# A helical minibinder on aminoglycoside 6'-N-acetyltransferase

The binder covers a patch of β-strands, bordered by loops and helical segments, on an aminoglycoside 6'-N-acetyltransferase from Planococcaceae. Aromatic and aliphatic side chains share this surface with several acidic ones. The binder has 67 residues and makes most of its contacts through its third helix.

Target sequence: MEMSNWQGAAGICVNDKNEVLLVQQNMPEDDDKKWAVPASGAEPGESLRACCEREFFEETGLIVEAKEELTVKKGEYEDSAISFEVHYFRVEVKGGEINAEDPFGLILDVAWKPISDLADLNLAYPDDRALIEALMKN

Starting binder: ESVEARIERLLDEMARTSSEDTSDALRAEILSIVANSDLSGEFRRYVEDALAYIRRRNFTVIVYRAQ

Predicted starting complex, target first:
Amino acid sequence: MEMSNWQGAAGICVNDKNEVLLVQQNMPEDDDKKWAVPASGAEPGESLRACCEREFFEETGLIVEAKEELTVKKGEYEDSAISFEVHYFRVEVKGGEINAEDPFGLILDVAWKPISDLADLNLAYPDDRALIEALMKN
Amino acid sequence: ESVEARIERLLDEMARTSSEDTSDALRAEILSIVANSDLSGEFRRYVEDALAYIRRRNFTVIVYRAQ
């Protein structure tokens, strides 16, 4: 049986106002719009750090630098036929301006969200909450 | 079949596969066709945008469904 193993990166960016940059998108088989840190799969030959910086710009309009890797989330499903790794980086803004325009309509909104919102925010990946909060000031 | 139509068909196949190896092979084939064809700048940009969208969406679907 052929195994499929996807690798990608996610970027967590916290600003001086203790807000995290999130993107809103539709998820498969789900009517609710959900929030997540910018993330995407790496292209062939692309480092995960470069993937993080590229996807952050594509999804938000902000030019960032990927700093330390925070963790790697791994998973699999369909009887281990599909597996994935998500490499999480802390990122810092170097430039750009937030631009929520997406020619294919995947990204619905881009917003800075304060820590006070996180408990009630509809996150696509609830396990990310603890990681995001670890980078924010309490 | 025009070059544009062939590229569109390959993009559709790429959007439907859950195999990273198949996805990578389709991407390489599309890029090869683009490099060897006289395509408008507008269509080249469309292809670049489509490839980025498909990669991002496929990854998102895989990770979301696994939780």
């Amino acid at each position: 049986m052929e195994m499929s193993n996807w690798q990608g990166a996610a970027g967590i960016c916290v600003n001086d106002k203790n807000e995290v940059l999130l993107v809103q998108q539709n998820m498969p088989e789900d009517d609710d719009k959900k929030w997540a840190v910018p993330a995407s799969g790496a292209e062939p030959g692309e480092s995960l750090r470069a993937c993080c910086e590229r996807e952050f710009f594509e999804e938000t309009g902000l030019i960032v630098e990927a700093k330390e890797e925070l963790t790697v989330k791994k998973g699999e499903y369909e009887d281990s036929a599909i597996s994935f790794e998500v490499h999480y980086f802390r990122v810092e803004v170097k430039g750009g301006e937030i631009n929520a325009e997406d020619p294919f309509g995947l990204i619905l909104d881009v917003a800075w969200k304060p820590i006070s919102d996180l408990a009630d925010l509809n996150l696509a990946y609830p396990d990310d909450r603890a990681l995001i909060e670890a980078l924010m000031k309490n | 079949e025009s070059v544009e139509a062939r590229i569109e068909r390959l993009l559709d196949e790429m959007a439907r596969t859950s195999s990273e190896d198949t996805s990578d092979a389709l991407r390489a084939e599309i890029l090869s066709i683009v490099a060897n064809s006289d395509l408008s700048g507008e269509f080249r940009r469309y292809v670049e945008d489509a490839l980025a969208y498909i990669r991002r969406r496929n990854f998102t679907v895989i990770v979301y469904r696994a939780q």

All structures and outcomes here are computed rather than measured, with each effect on binding inferred from a model of the complex and an assessment of its interface. Each step makes one edit to the template, the best design so far.

## Contacts from the three helices

Step 1 is R65L, near the end of helix 3, where the arginine forms a salt bridge with target Glu29 and lies against Tyr77. Predicted affinity is essentially unchanged, and the template keeps Arg65. Leucine touches target Pro28, Glu29 and Tyr77, so nonpolar contact may compensate for the lost charge pair.

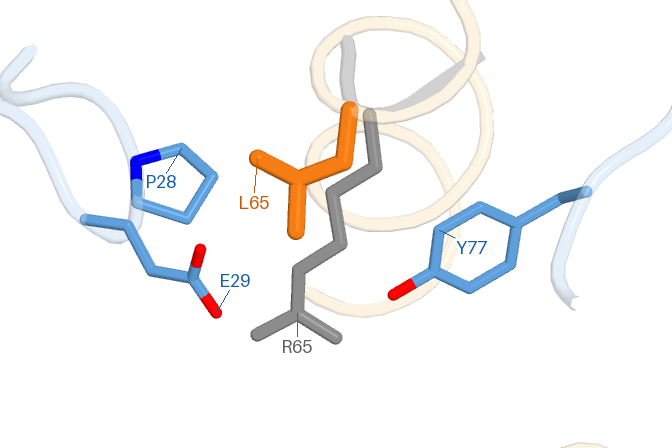
R65L beside target Pro28, Glu29 and Tyr77, with the old side chain in gray, the new one in orange and target residues in blue. Here and below, any dashes link polar atoms that lie close in one sampled model; the description keeps to bonds found in a majority of the models.

Step 2, E20V, changes a helix 2 glutamate that rests against target Trp6 and makes a backbone hydrogen bond to Ser4. The edit is predicted to stabilize the complex and enters the template. Valine meets target Ile82 instead, while binder Ser18 gains a hydrogen bond to target Glu29. A modest hydrophobic side chain probably suits these nonpolar neighbours better than a carboxylate does.

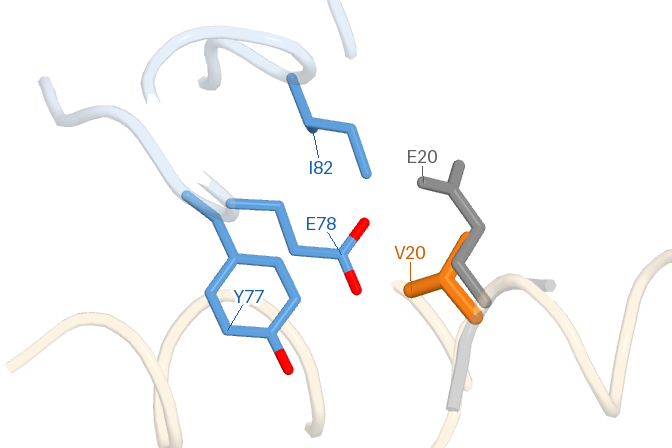
E20V with target Tyr77, Glu78 and Ile82, the old binder superimposed on the new pose.

In step 3, L11M replaces a helix 1 leucine that touches target Phe104. There is no appreciable change in predicted affinity, so Leu11 stays. Methionine reaches the same ring, suggesting that either of these similarly sized hydrophobic residues serves here.

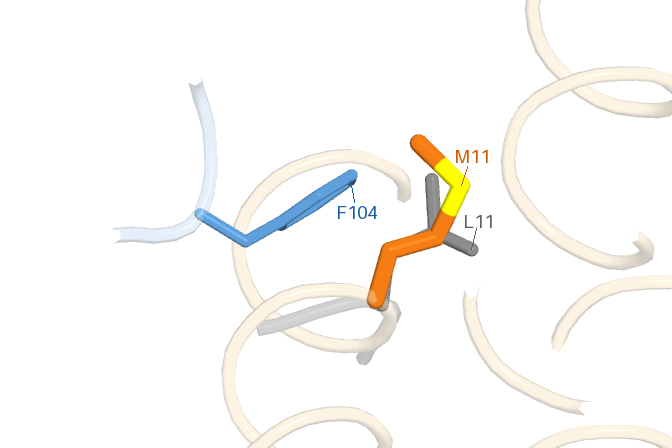
L11M next to target Phe104.

## The middle of helix 3

Step 4 is T60L. The threonine contacts target Ala39 and has a backbone hydrogen bond to Tyr125. Predicted affinity is higher, and Leu60 is carried forward. Leucine preserves both interactions and also leans against target Tyr125, plausibly filling the space better than the small, polar threonine. The pose shifts too: binder Ser18 and Val20 gain backbone hydrogen bonds to target Trp6 and Ser4, respectively, while binder Leu11, Ala15 and Arg16 leave target Phe104. The benefit may therefore extend beyond local packing.

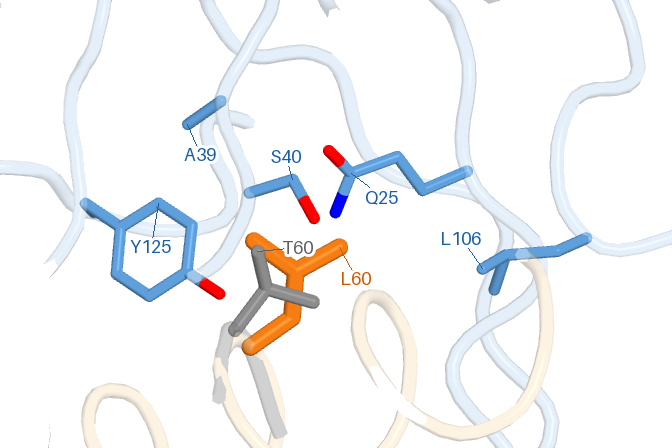
T60L among target Gln25, Ala39, Ser40, Leu106 and Tyr125.

Step 5, D49A, concerns an aspartate lying against target Pro103 and Phe104. It is predicted to stabilize the complex, and the template becomes E20V/T60L/D49A. Alanine retains the Phe104 contact, and binder Leu60 and Val61 now reach target Met27. The likely advantage is that a methyl group can sit beside an aromatic ring without the cost of stripping water from a charge.

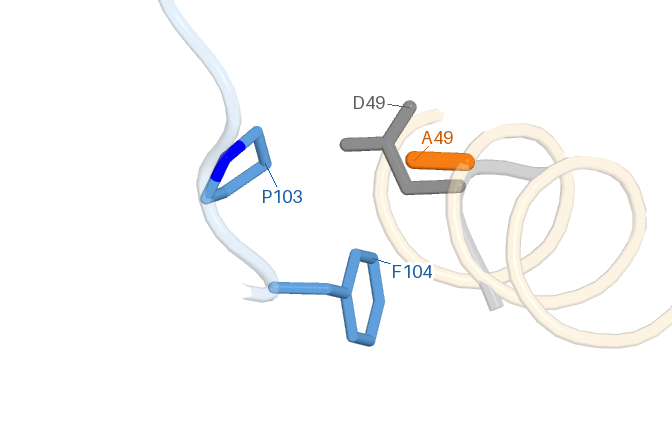
D49A beside target Pro103 and Phe104.

## The start of helix 2

Step 6 is V20W. In the current template, the valine touches target Ser4 and Trp6 and holds a backbone hydrogen bond to Ser4. Predicted affinity is far lower, and the edit is dropped. Tryptophan keeps that bond and contacts target Trp6 and Pro44, but binder Arg55 loses its hydrogen bond to the backbone of target Ala42. Accommodating the bulky indole may disturb the neighbouring interface.

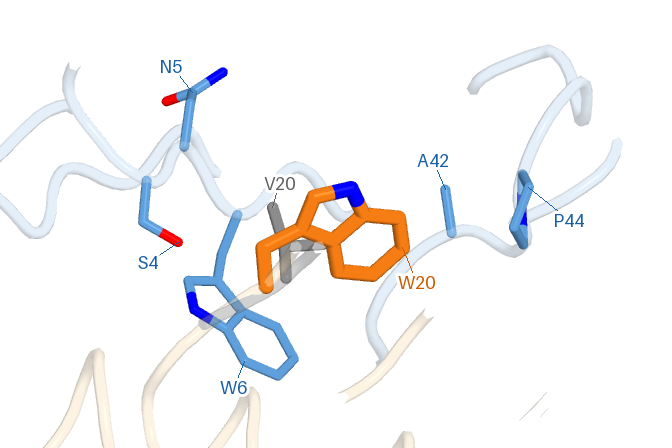
V20W with target Ser4, Asn5, Trp6, Ala42 and Pro44.

Step 7, V20L, replaces the same valine beside target Ser4 and Trp6. The predicted effect is neutral, leaving Val20 in place. Leucine reproduces the valine's contacts, and binder Arg55 adds one with target Glu43. The position seems to accept aliphatic side chains of moderate size more readily than an acid or a large ring.

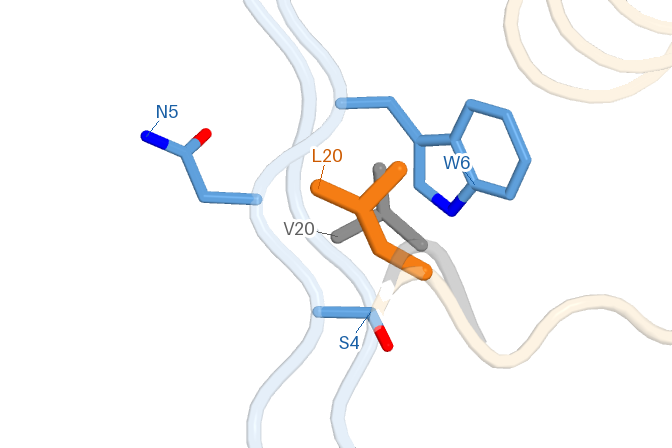
V20L alongside target Ser4, Asn5 and Trp6.

## Around target Tyr125

Step 8, L60F, alters the leucine that now contacts target Met27 and Ala39, with its backbone bonded to Tyr125. This is predicted to destabilize the complex, so the template retains leucine. Phenylalanine keeps those interactions and adds target Gln25, so the contacts alone do not explain the result. Since leucine also outperforms threonine, the site may prefer a flexible hydrophobic group of intermediate size.

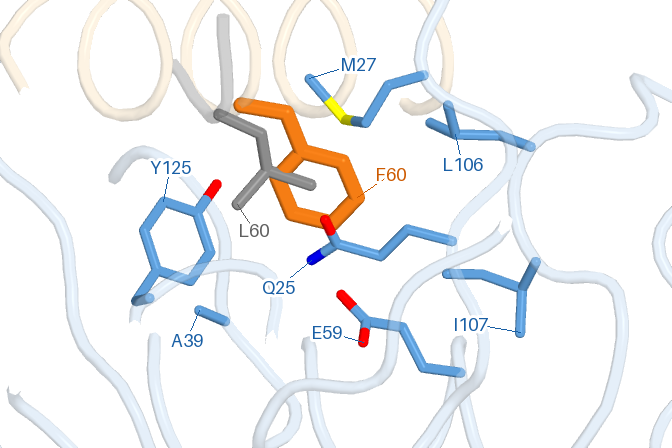
L60F amid target residues including Gln25, Met27, Ala39 and Tyr125.

Step 9 is Q67F, at the binder's C-terminus, where glutamine lies against target Tyr125 and hydrogen-bonds to the backbone of Ala124. Predicted affinity is lower, and Gln67 remains. Phenylalanine still meets Tyr125, but its ring cannot supply the hydrogen bond, and the backbone bond from binder Leu60 to target Tyr125 also disappears. Aromatic contact apparently fails to repay these polar losses.

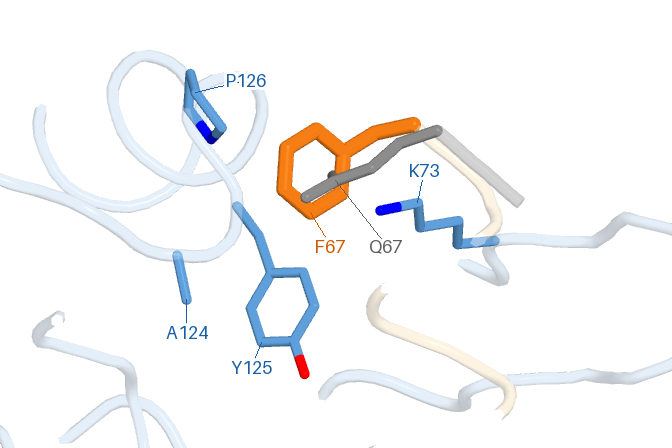
Q67F near target Lys73, Ala124, Tyr125 and Pro126.

## The loop before helix 2 and the helical contacts

In step 10, T17R changes a loop threonine that only grazes target Trp6. The edit is predicted to destabilize the complex strongly and is discarded. Arginine finds no consistent partner, and the backbone hydrogen bonds from binder Ser18 and Val20 to the target are lost. Thr17 may matter mainly by shaping the loop that positions those neighbours.

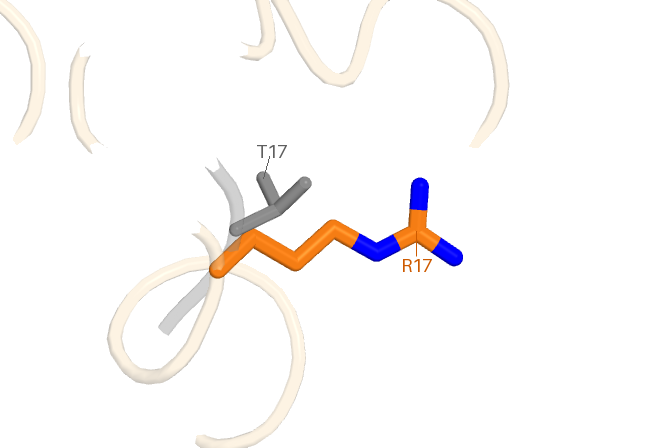
T17R, with the old binder overlaid on the new pose and no target residue near enough to draw.

Step 11, A66G, removes a methyl group that nestles against target Tyr77 and Phe84 at the end of helix 3. The variant has lower predicted affinity, so alanine stays. Glycine makes a backbone hydrogen bond to Tyr77 but gives up the packing against both rings. Binder Arg65 trades target Glu29 for Asp79 and Ser80, and binder Gln67 loses its bond to target Ala124. Lost nonpolar contact and a looser helix end could both contribute.

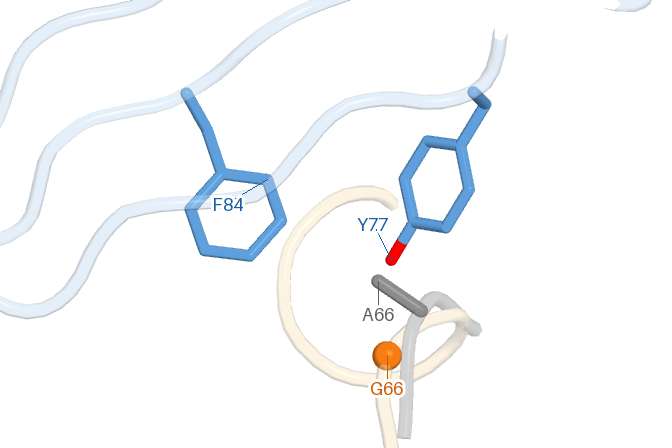
A66G beside target Tyr77 and Phe84.

Step 12 is R27D. This helix 2 arginine lies along target Glu43 and Pro44, forming a salt bridge with the glutamate. Predicted affinity falls steeply, and the template is unchanged. Aspartate makes no lasting target contact, while binder Arg55 loses its hold on target Gly41 and Ala42. A short acid cannot replace the salt bridge and is probably repelled by Glu43.

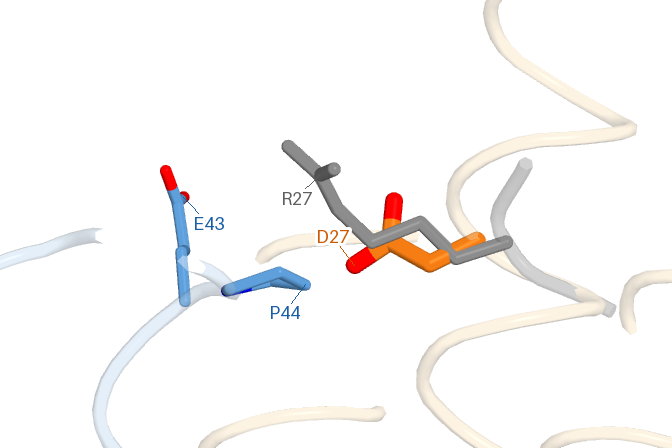
R27D with target Glu43 and Pro44.

Step 13, R57P, replaces a helix 3 arginine that just brushes target Pro28 and Leu106. Predicted affinity is much lower, and the edit is set aside. The variant cannot be placed reliably on the target, so its contacts cannot be interpreted. Proline lacks the amide hydrogen needed within a helix and probably distorts the binder's main contact surface.

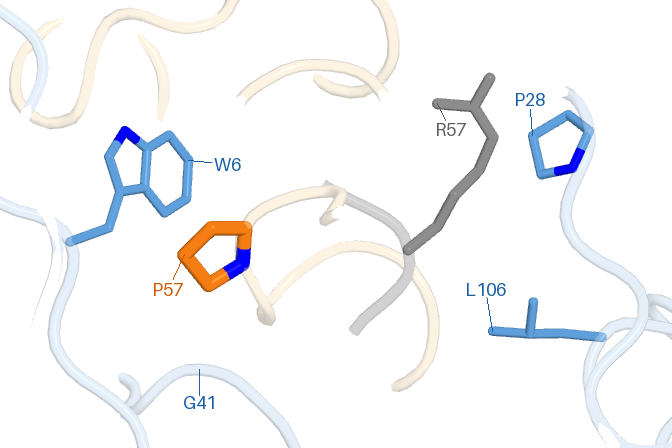
R57P superimposed on the template's pose, with target Trp6, Pro28, Gly41 and Leu106.

Step 14 returns to the loop with S18A. The serine touches target Ile82 and forms a backbone hydrogen bond to Trp6. A large destabilization is predicted, and Ser18 is retained. Alanine keeps both interactions and even adds a backbone bond to target Ser4, although binder Arg65 loses some contact with target Glu29. These changes hardly account for the outcome; perhaps the hydroxyl supports the loop's own conformation.

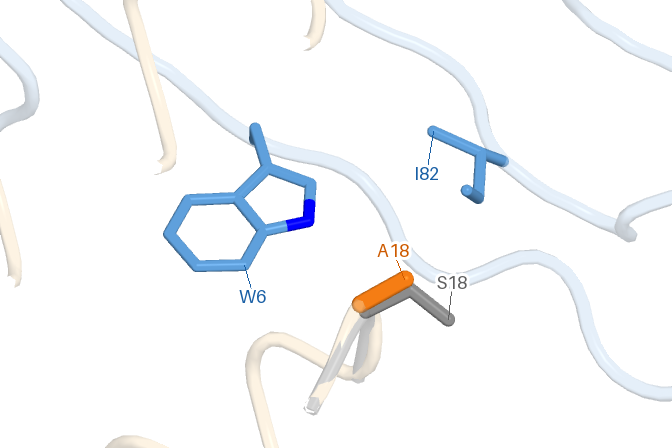
S18A next to target Trp6 and Ile82.

Step 15 is F59N, in helix 3. The phenylalanine ring is surrounded by target Trp6, Gln7, Gly8, Ser40, Gly41 and Val86. With asparagine, predicted affinity is far lower, so Phe59 stays. The new side chain hydrogen-bonds to Trp6 but touches only that residue and Gly41. The pose shifts, and binder Ser18 and Val20 lose their backbone bonds to the target. The target's glycines probably leave a hollow that a ring fills and a small amide cannot.

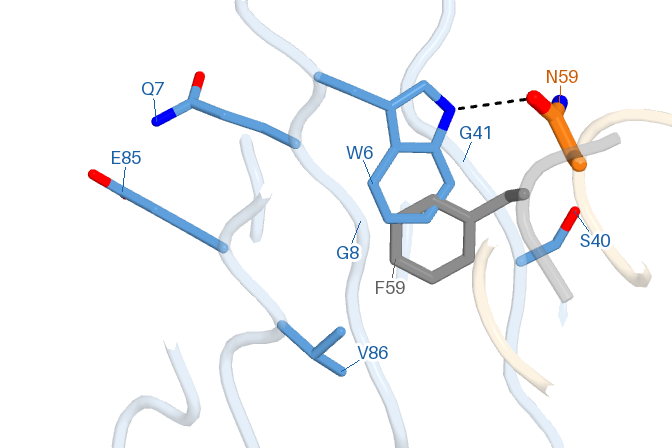
F59N among target residues including Trp6, Gln7, Gly8, Ser40, Gly41 and Val86.

In step 16, S19F changes a loop serine in only glancing contact with target Ser4 and Trp6. It is predicted to destabilize the complex substantially and is not kept. Phenylalanine reaches target Ser4 and Ile82, but binder Arg56 loses its salt bridge to target Glu58, and binder Leu60 and Val61 part from target Met27. Making room for the ring may unsettle helix 3.

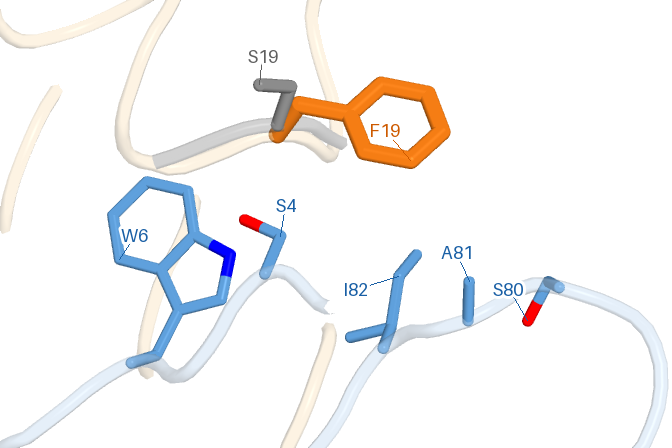
S19F with target Ser4, Trp6, Ser80, Ala81 and Ile82.

Step 17, R56L, replaces a helix 3 arginine that forms salt bridges with target Glu58 and Glu59 and also touches Ser40 and Leu106. Predicted affinity is lower, and the template keeps arginine. Leucine contacts target Ser40, Glu59, Leu106 and Ile107, but some packing elsewhere is lost, including that of binder Leu60 against target Ala39. The likely cost is leaving the two glutamates without their positive partner.

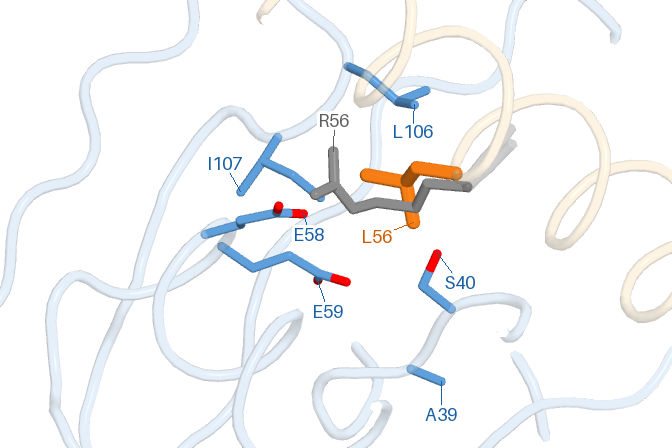
R56L among target Ala39, Ser40, Glu58, Glu59, Leu106 and Ile107.

## The interface as a whole

The best design is E20V/T60L/D49A. Its predicted affinity is far higher than that of the starting binder, and its interface is modelled with confidence.

Final binder: ESVEARIERLLDEMARTSSVDTSDALRAEILSIVANSDLSGEFRRYVEAALAYIRRRNFLVIVYRAQ

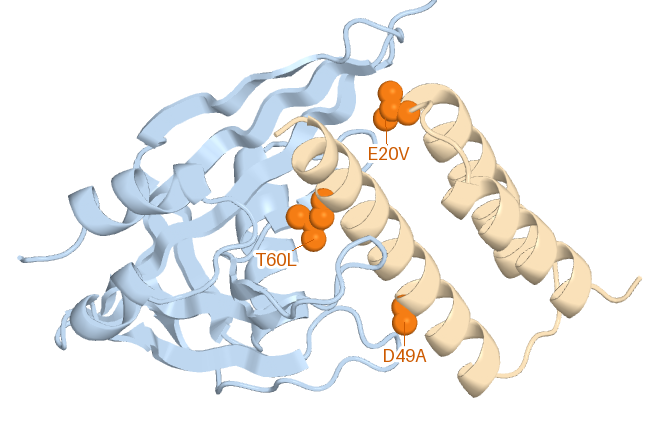
The final complex, with the target in pale blue, the binder in pale orange and the side chains changed by E20V/T60L/D49A as orange spheres.

The predictions favor a third helix whose nonpolar side chains match the space available: an aromatic ring at binder position 59 over target Gly8 and Gly41, leucine at 60 beside target Met27 and Ala39, and alanines at 49 and 66 against the target's aromatic rings. Binder Ile62, Val63 and Tyr64 extend this surface, though no step tests them. On helix 2, position 20 does best with valine or leucine.

Around that core, they favor arginines at binder positions 27 and 56, facing target Glu43 and the Glu58 and Glu59 pair, and a hydrogen-bonding glutamine at 67. The salt bridge from binder Arg65 appears more dispensable. The binder's loop is best left as Thr17, Ser18 and Ser19, even where direct contact is sparse. The models argue against acids at binder positions 20, 27 and 49, bulky rings at 19, 20, 60 and 67, and helix-weakening residues such as proline at 57 or glycine at 66.